# Mutations at the interface of a nanobody and a PTS system IIB component

The target was a PTS system IIB component from Mycoplasmatota, possibly a single domain of the protein: MNKYKAKIVCLTVLTFGLIWIKWRKQKKHTKNTIYQVDKIPFDIKQLKNFLGEKDNILEIETKPSRINIFVQDVKKIKAEQIKNLKGITGVFLKSNSISLILGEFSQAVAKELKND

The starting binder was a 126-residue nanobody: EVQLVESGGGLVQPGGSLRLSCAASGRTSSINFQAWFRQAPGQEREFVAGIAFLHGLLLYADSVRGRFTNSRDNSKNTLYLQMNSLRAEDTAVYYCAARVVPSDGPVSNPNVYNYWGQGTLVTVSS

In silico complex, binder last:
């Protein structure tokens, strides 16, 4: 391989390597920013209250952009108040559960609901 | 797969006590709710007591509240039902049930449970 072609291959490998490192850093940084446990856009105590407190919460299923909260008594859920919380973009009430559309906050909120 | 095995049933006089056990084996880490049901002859299965694994919340049917105590030993994967002040109407086959798939159905509905034991007979008779 002549010197000119070797230089082009070397620069190409270095450039892809730097781009790949930058992508990994950005993805890692974005993930860390998105799922920071202490960055919930509303007071978790308000959500717990509107769900009927922890004594009403049976199970939490976490999805990438939403959480499903299964409850003992759905009549204790204050769905309109939950809908008004910042960062909640959708609320779906079912027979014994409620789905909250939370986007990037889904894991942080689920973690805080499982605490205590 | 989850396997549930009940034990501790028997014959007891009114006012007596029994302790039921439900040993769980297999993929037990997926269980999110565990319950006791009972079925008397000619009756549908009736929810007796349950435990939500999330916070250890204990749930009881009104007919047994204050007399029965549900508890779980996580290290042994065993659910216990302490039955005190037994009455003739407590006579039934007692079943252990486990839920692993989230459901918006009530926990008193037998159909939301994925795994069942074979049952243990409790007879309360003088």

Numbering runs sequentially along each chain and follows no antibody scheme. Every structure here was modelled, and each effect on binding comes from a computed score rather than an experiment.

The site centred on a target strand running from L58 to E61, with F70 and Q72 nearby. It also took in the helical residues K54, D55, L113 and K114, and a loop from K94 to N96. In the starting model, the binder's CDR2 covered target L58 and reached the helical residues, CDR1 met target E59 through N32, and CDR3 extended across target E61 and F70 to the loop. Each variant was made from, and compared with, the parent sequence, meaning the best design up to that point.

## V107→E

Replacing V107 in CDR3 with glutamate was predicted to weaken binding. The valine had only grazed target L58, and the variant could not be placed reliably on the target. A carboxylate beside a leucine may lose water without gaining a partner, but so slight a contact did not establish the cause.

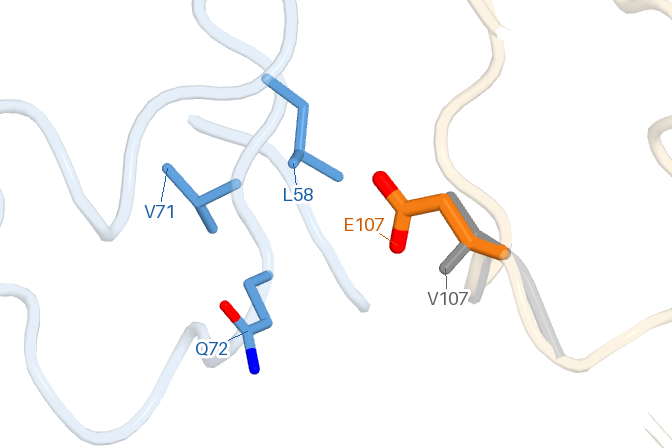
V107→E near target L58, V71 and Q72, with the variant laid onto the earlier pose, the old side chain gray, the new one orange and target residues blue. Here and below, any dashes link polar atoms that lie close in one sampled model; a bond that most other predictions lack is treated as absent in the text.

## H55→G

The CDR2 mutation H55→G ranked worse. The histidine had lain against target K114 and hydrogen-bonded to the backbone of target L113, whereas the glycine variant gave no dependable model of the complex. Glycine has no side chain to supply either contact and makes a loop more flexible, and both effects could have contributed.

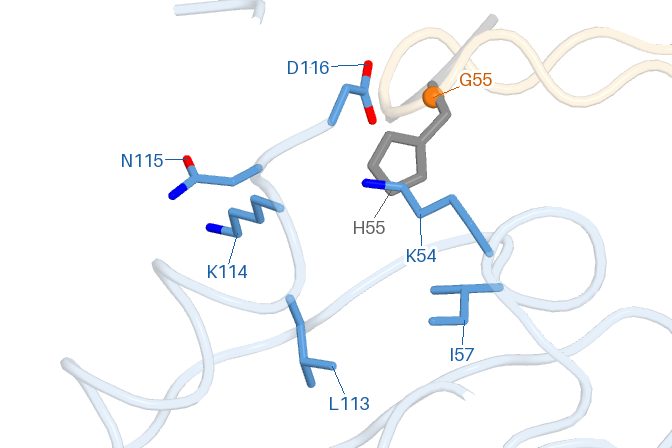
H55→G, shown with target K54, I57, L113 and K114.

## A52→M + P102→Y

Combining A52→M in CDR2 with P102→Y in CDR3 gave a variant that was inferior by the score. The alanine had rested on target L58, and the proline on target E61 and F70. Both replacements were much larger, so crowding was plausible, although the binding mode was uncertain and neither mutation could be blamed separately.

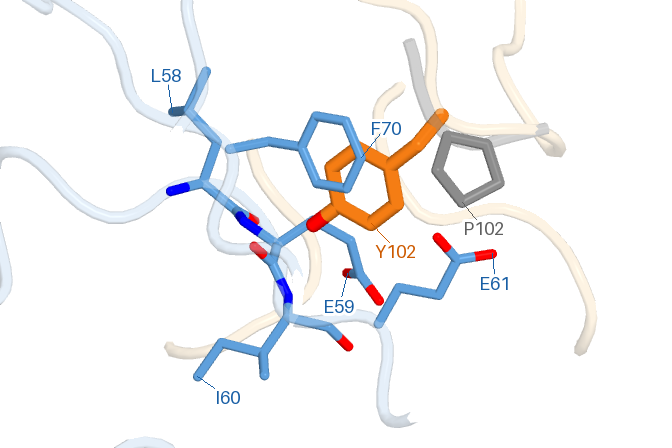
P102→Y near target E59, E61 and F70, with the variant superimposed on the earlier pose.

## G105→Q

With G105→Q in CDR3, the nanobody was predicted to bind more weakly. The glycine had made only marginal contact with target N96, and no trustworthy arrangement emerged for the glutamine variant. The contacts left this result unexplained.

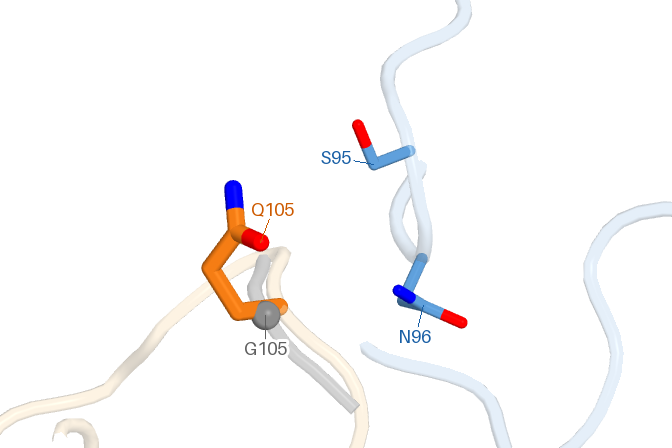
G105→Q beside target S95 and N96, with the variant laid onto the earlier pose.

## A52→S

A52→S, a small change in CDR2, ranked worse than the parent sequence. The alanine methyl group had sat against target L58, and the serine variant had no well-defined placement. Serine adds little bulk, so the likelier cost was polarity: a hydroxyl needs a hydrogen-bond partner, which a leucine side chain cannot provide.

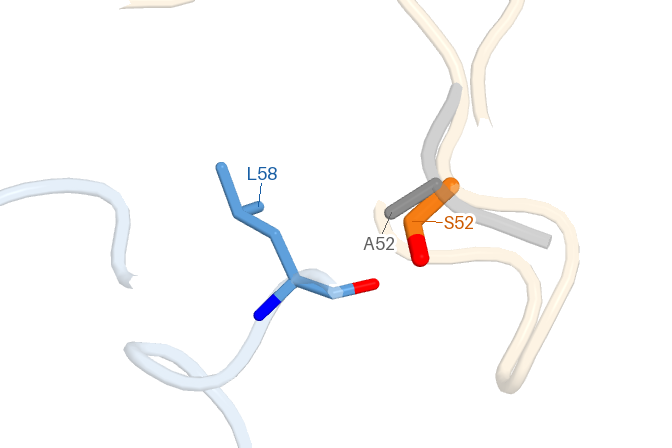
A52→S next to target L58, with the variant overlaid on the earlier pose.

## P102→R + D104→Y

The paired CDR3 mutations P102→R + D104→Y were predicted to weaken binding. In the parent sequence, the proline touched target E61 and F70, while the aspartate lay against target K94 and N96 and used its backbone to hydrogen-bond with the latter. Arginine might in principle have paired with target E61, but there was no reliable model to support that. Losing the proline's rigidity, the aspartate's fit, or both could have been responsible.

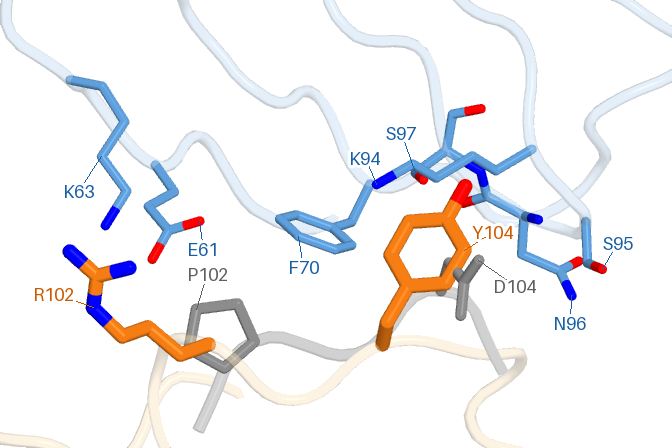
P102→R + D104→Y near target E61, F70, K94 and N96, with the variant laid onto the earlier pose.

## N32→Y + A52→V

The variant carrying N32→Y in CDR1 and A52→V in CDR2 was inferior by the score. The original residues had contacted neighbours on the target strand, E59 and L58 respectively. An aromatic ring and a branched side chain may have needed more room than that strand allowed. The variant's position was unresolved, however, and the two effects could not be separated.

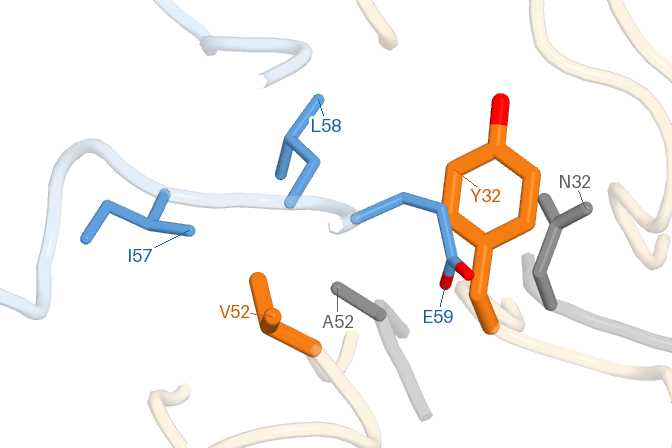
N32→Y + A52→V, shown with target I57, L58 and E59.

## H55→L + G105→D

Together, H55→L in CDR2 and G105→D in CDR3 ranked worse. Leucine could not reproduce the histidine's hydrogen bond to the backbone of target L113, and aspartate added a charge where glycine had just brushed target N96. With two changes and no credible bound structure, this was not a clean test of leucine at binder position 55.

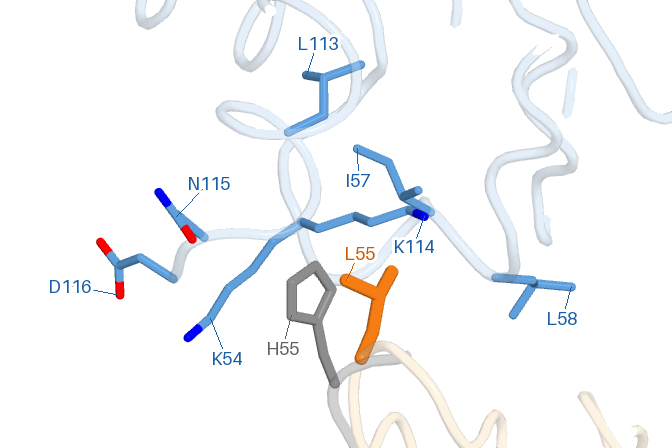
H55→L among target K54, I57, L113 and K114, with the variant superimposed on the earlier pose.

## D104→L

The single CDR3 mutation D104→L gave a nanobody predicted to bind more weakly. The aspartate had faced target K94 and N96, a polar setting with little to offer a leucine, and the variant could not be positioned with confidence. Leucine retains the backbone groups that had bonded to target N96, so the result suggested that the side chain mattered too. The starting design remained the parent sequence.

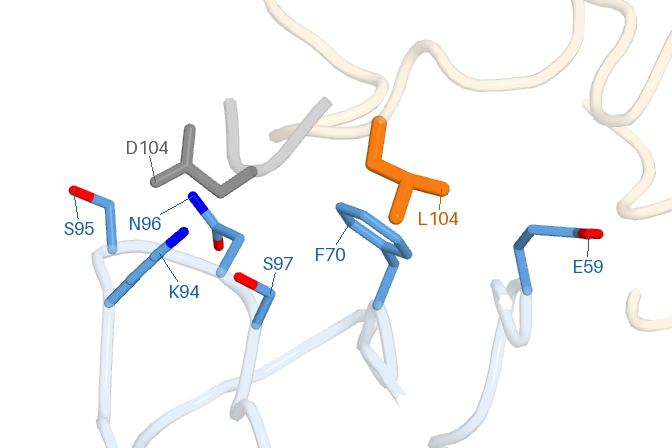
D104→L near target F70 and K94 to S97, with the variant overlaid on the earlier pose.

## H55→F

Putting phenylalanine in place of H55 in CDR2 was predicted to strengthen binding greatly. The histidine's hydrogen bond to the backbone of target L113 disappeared, but the new ring kept the contact with target K114 and also reached target K54, I57 and D116.

Lysines are charged only at their tips, and their methylene chains can join an isoleucine to form a nonpolar surface. Broad packing of a hydrophobic ring against that surface was probably worth more than the lost hydrogen bond. H55→F was carried forward into the parent sequence.

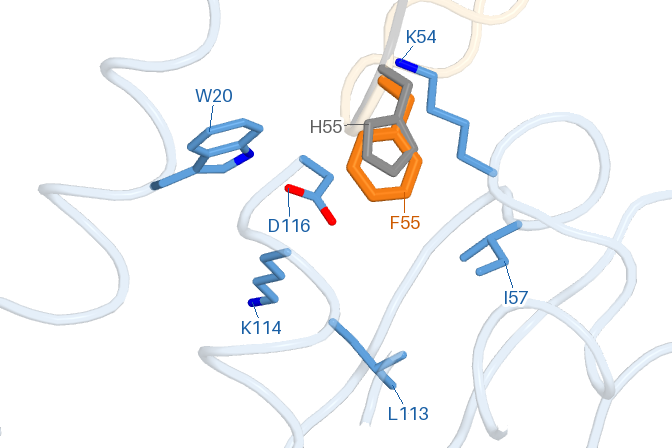
H55→F among target K54, I57, K114 and D116, with the old binder laid onto the new pose.

## D104→T

On the F55 background, D104→T ranked far worse. In the model of this parent sequence, the aspartate lay along target K94, S95 and N96. Its side chain hydrogen-bonded to the backbone of target S95, N96 and S97 and to the S97 side chain, while its own backbone bonded to target N96. Threonine retained only a glancing contact with target N96, and binder P102 also lost its packing against target E59.

A carboxylate can accept hydrogen bonds from several directions, which suits a loop presenting backbone amides. Threonine's lone hydroxyl apparently could not substitute, and the loss at binder P102 suggested that the disturbance spread along CDR3.

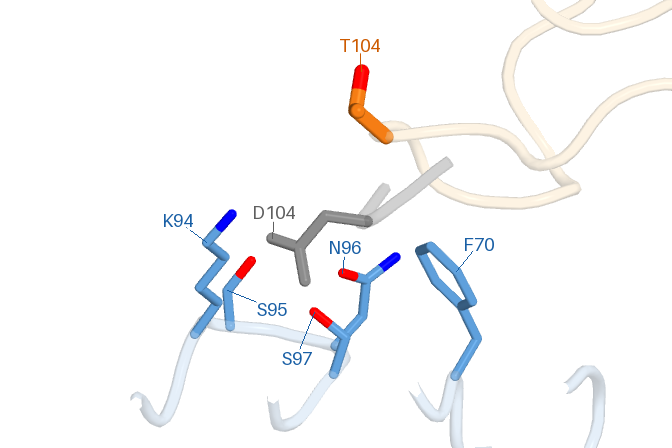
D104→T, shown with target F70, K94, S95, N96 and S97.

## D104→F

D104→F was far inferior to the parent sequence by the score. A phenyl ring could make none of the aspartate's side-chain hydrogen bonds to target S95, N96 and S97, and no convincing complex was obtained. Together with leucine and threonine, this suggested that the target loop favored a compact, charged acceptor over added hydrophobic surface.

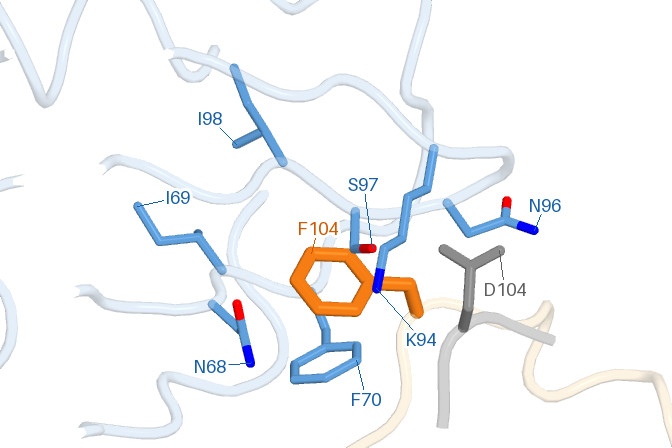
D104→F near target F70, K94, N96 and S97, with the variant laid onto the earlier pose.

## S29→D + F55→H

Introducing S29→D in CDR1 along with the reversion F55→H in CDR2 was predicted to weaken binding sharply. The serine had no consistent contact with the target, whereas the phenylalanine had packed against target K54, I57, K114 and D116. The variant's binding mode was uncertain. Given the earlier direct comparison of histidine and phenylalanine, the reversion was the likely main cause, though S29→D was never tested alone.

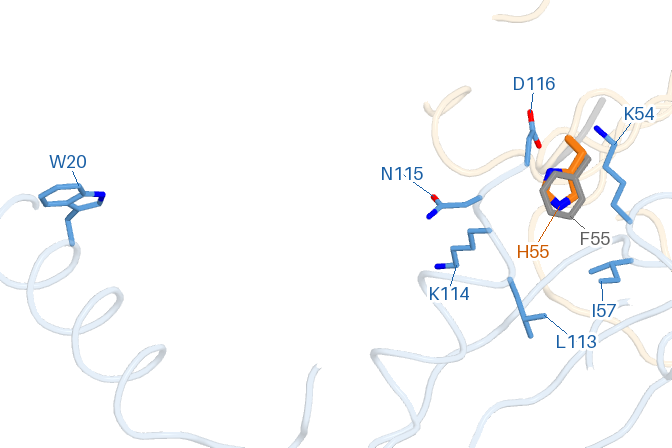
F55→H, shown with target K54, I57, K114 and D116.

## L57→N

The CDR2 variant L57→N was predicted to bind more tightly. Leucine had simply rested against target D55. Asparagine kept that contact and added hydrogen bonds to the backbone of target K54, D55 and I57.

The two side chains are similar in size, but an amide can both donate and accept hydrogen bonds. It probably satisfied target backbone groups that leucine could only cover. L57→N joined H55→F in the parent sequence.

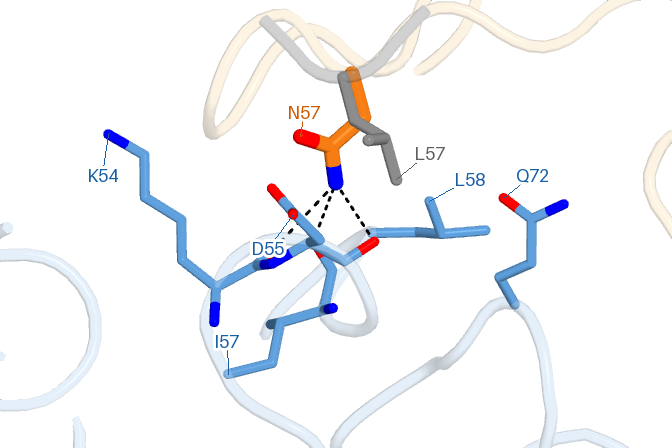
L57→N beside target K54, D55, I57 and L58.

## F33→I + G105→E

F33→I in CDR1 combined with G105→E in CDR3 ranked better, and both mutations were kept. The phenylalanine had made no persistent target contact, while isoleucine packed against target E59. The glutamate, like the glycine before it, only skimmed target N96.

The added packing offered one explanation, but neither mutation was isolated. Nor did the contacts show why glutamate was accommodated at binder position 105 here, when glutamine and the pair containing aspartate had ranked worse on the starting background.

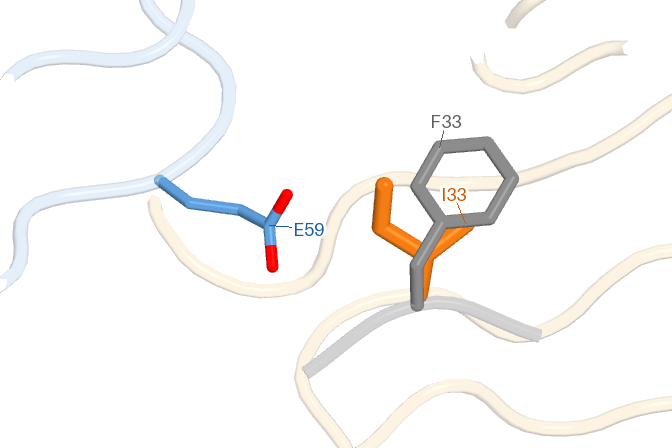
F33→I next to target E59.

## F33→I + H55→F + L57→N + G105→E

The best design of the series carried these four mutations: EVQLVESGGGLVQPGGSLRLSCAASGRTSSINIQAWFRQAPGQEREFVAGIAFLFGNLLYADSVRGRFTNSRDNSKNTLYLQMNSLRAEDTAVYYCAARVVPSDEPVSNPNVYNYWGQGTLVTVSS

It ranked far better than the starting design, and its interface was predicted with confidence. Target E59 was well surrounded in this model, with a salt bridge from binder R99, a hydrogen bond from binder N32, and packing from binder I33 and P102.

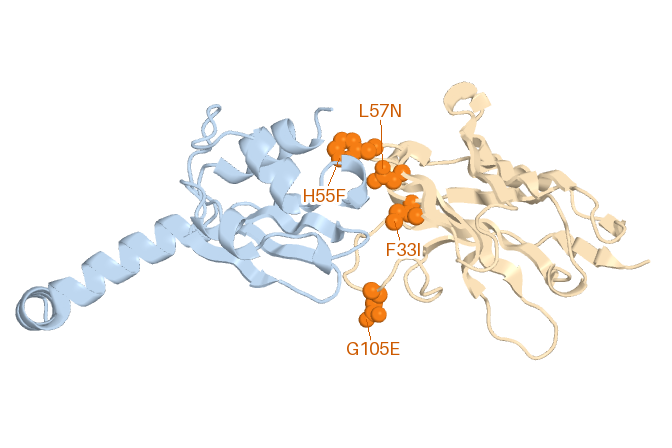
The whole final complex, with the target pale blue, the binder pale orange and the side chains that differ from the start as orange spheres.

## What this target wants from a binder

The predictions most clearly favor phenylalanine at binder position 55, against target K54, I57 and K114, and aspartate at binder position 104, hydrogen-bonded to target S95 through S97. They also favor asparagine over leucine at binder position 57, where target backbone is within reach. The pattern suggests matching the atoms a side chain actually meets: a nonpolar ring against lysine stems and isoleucine, and short polar groups against exposed backbone.

Along the central strand, the best-ranked design keeps a small alanine at binder position 52, which shares target L58 with binder L54 and L59. Binder N32, I33, R99 and P102 gather around target E59. Apart from the alanine, none of these was varied alone, so their roles rest mainly on modelled contacts.

The predictions argue against leucine, phenylalanine or threonine at binder position 104, glycine or histidine at 55, serine at 52, glutamine at 105 and glutamate at 107. Larger residues at binder positions 32, 52 and 102 also look unfavorable, although that evidence comes only from paired mutations.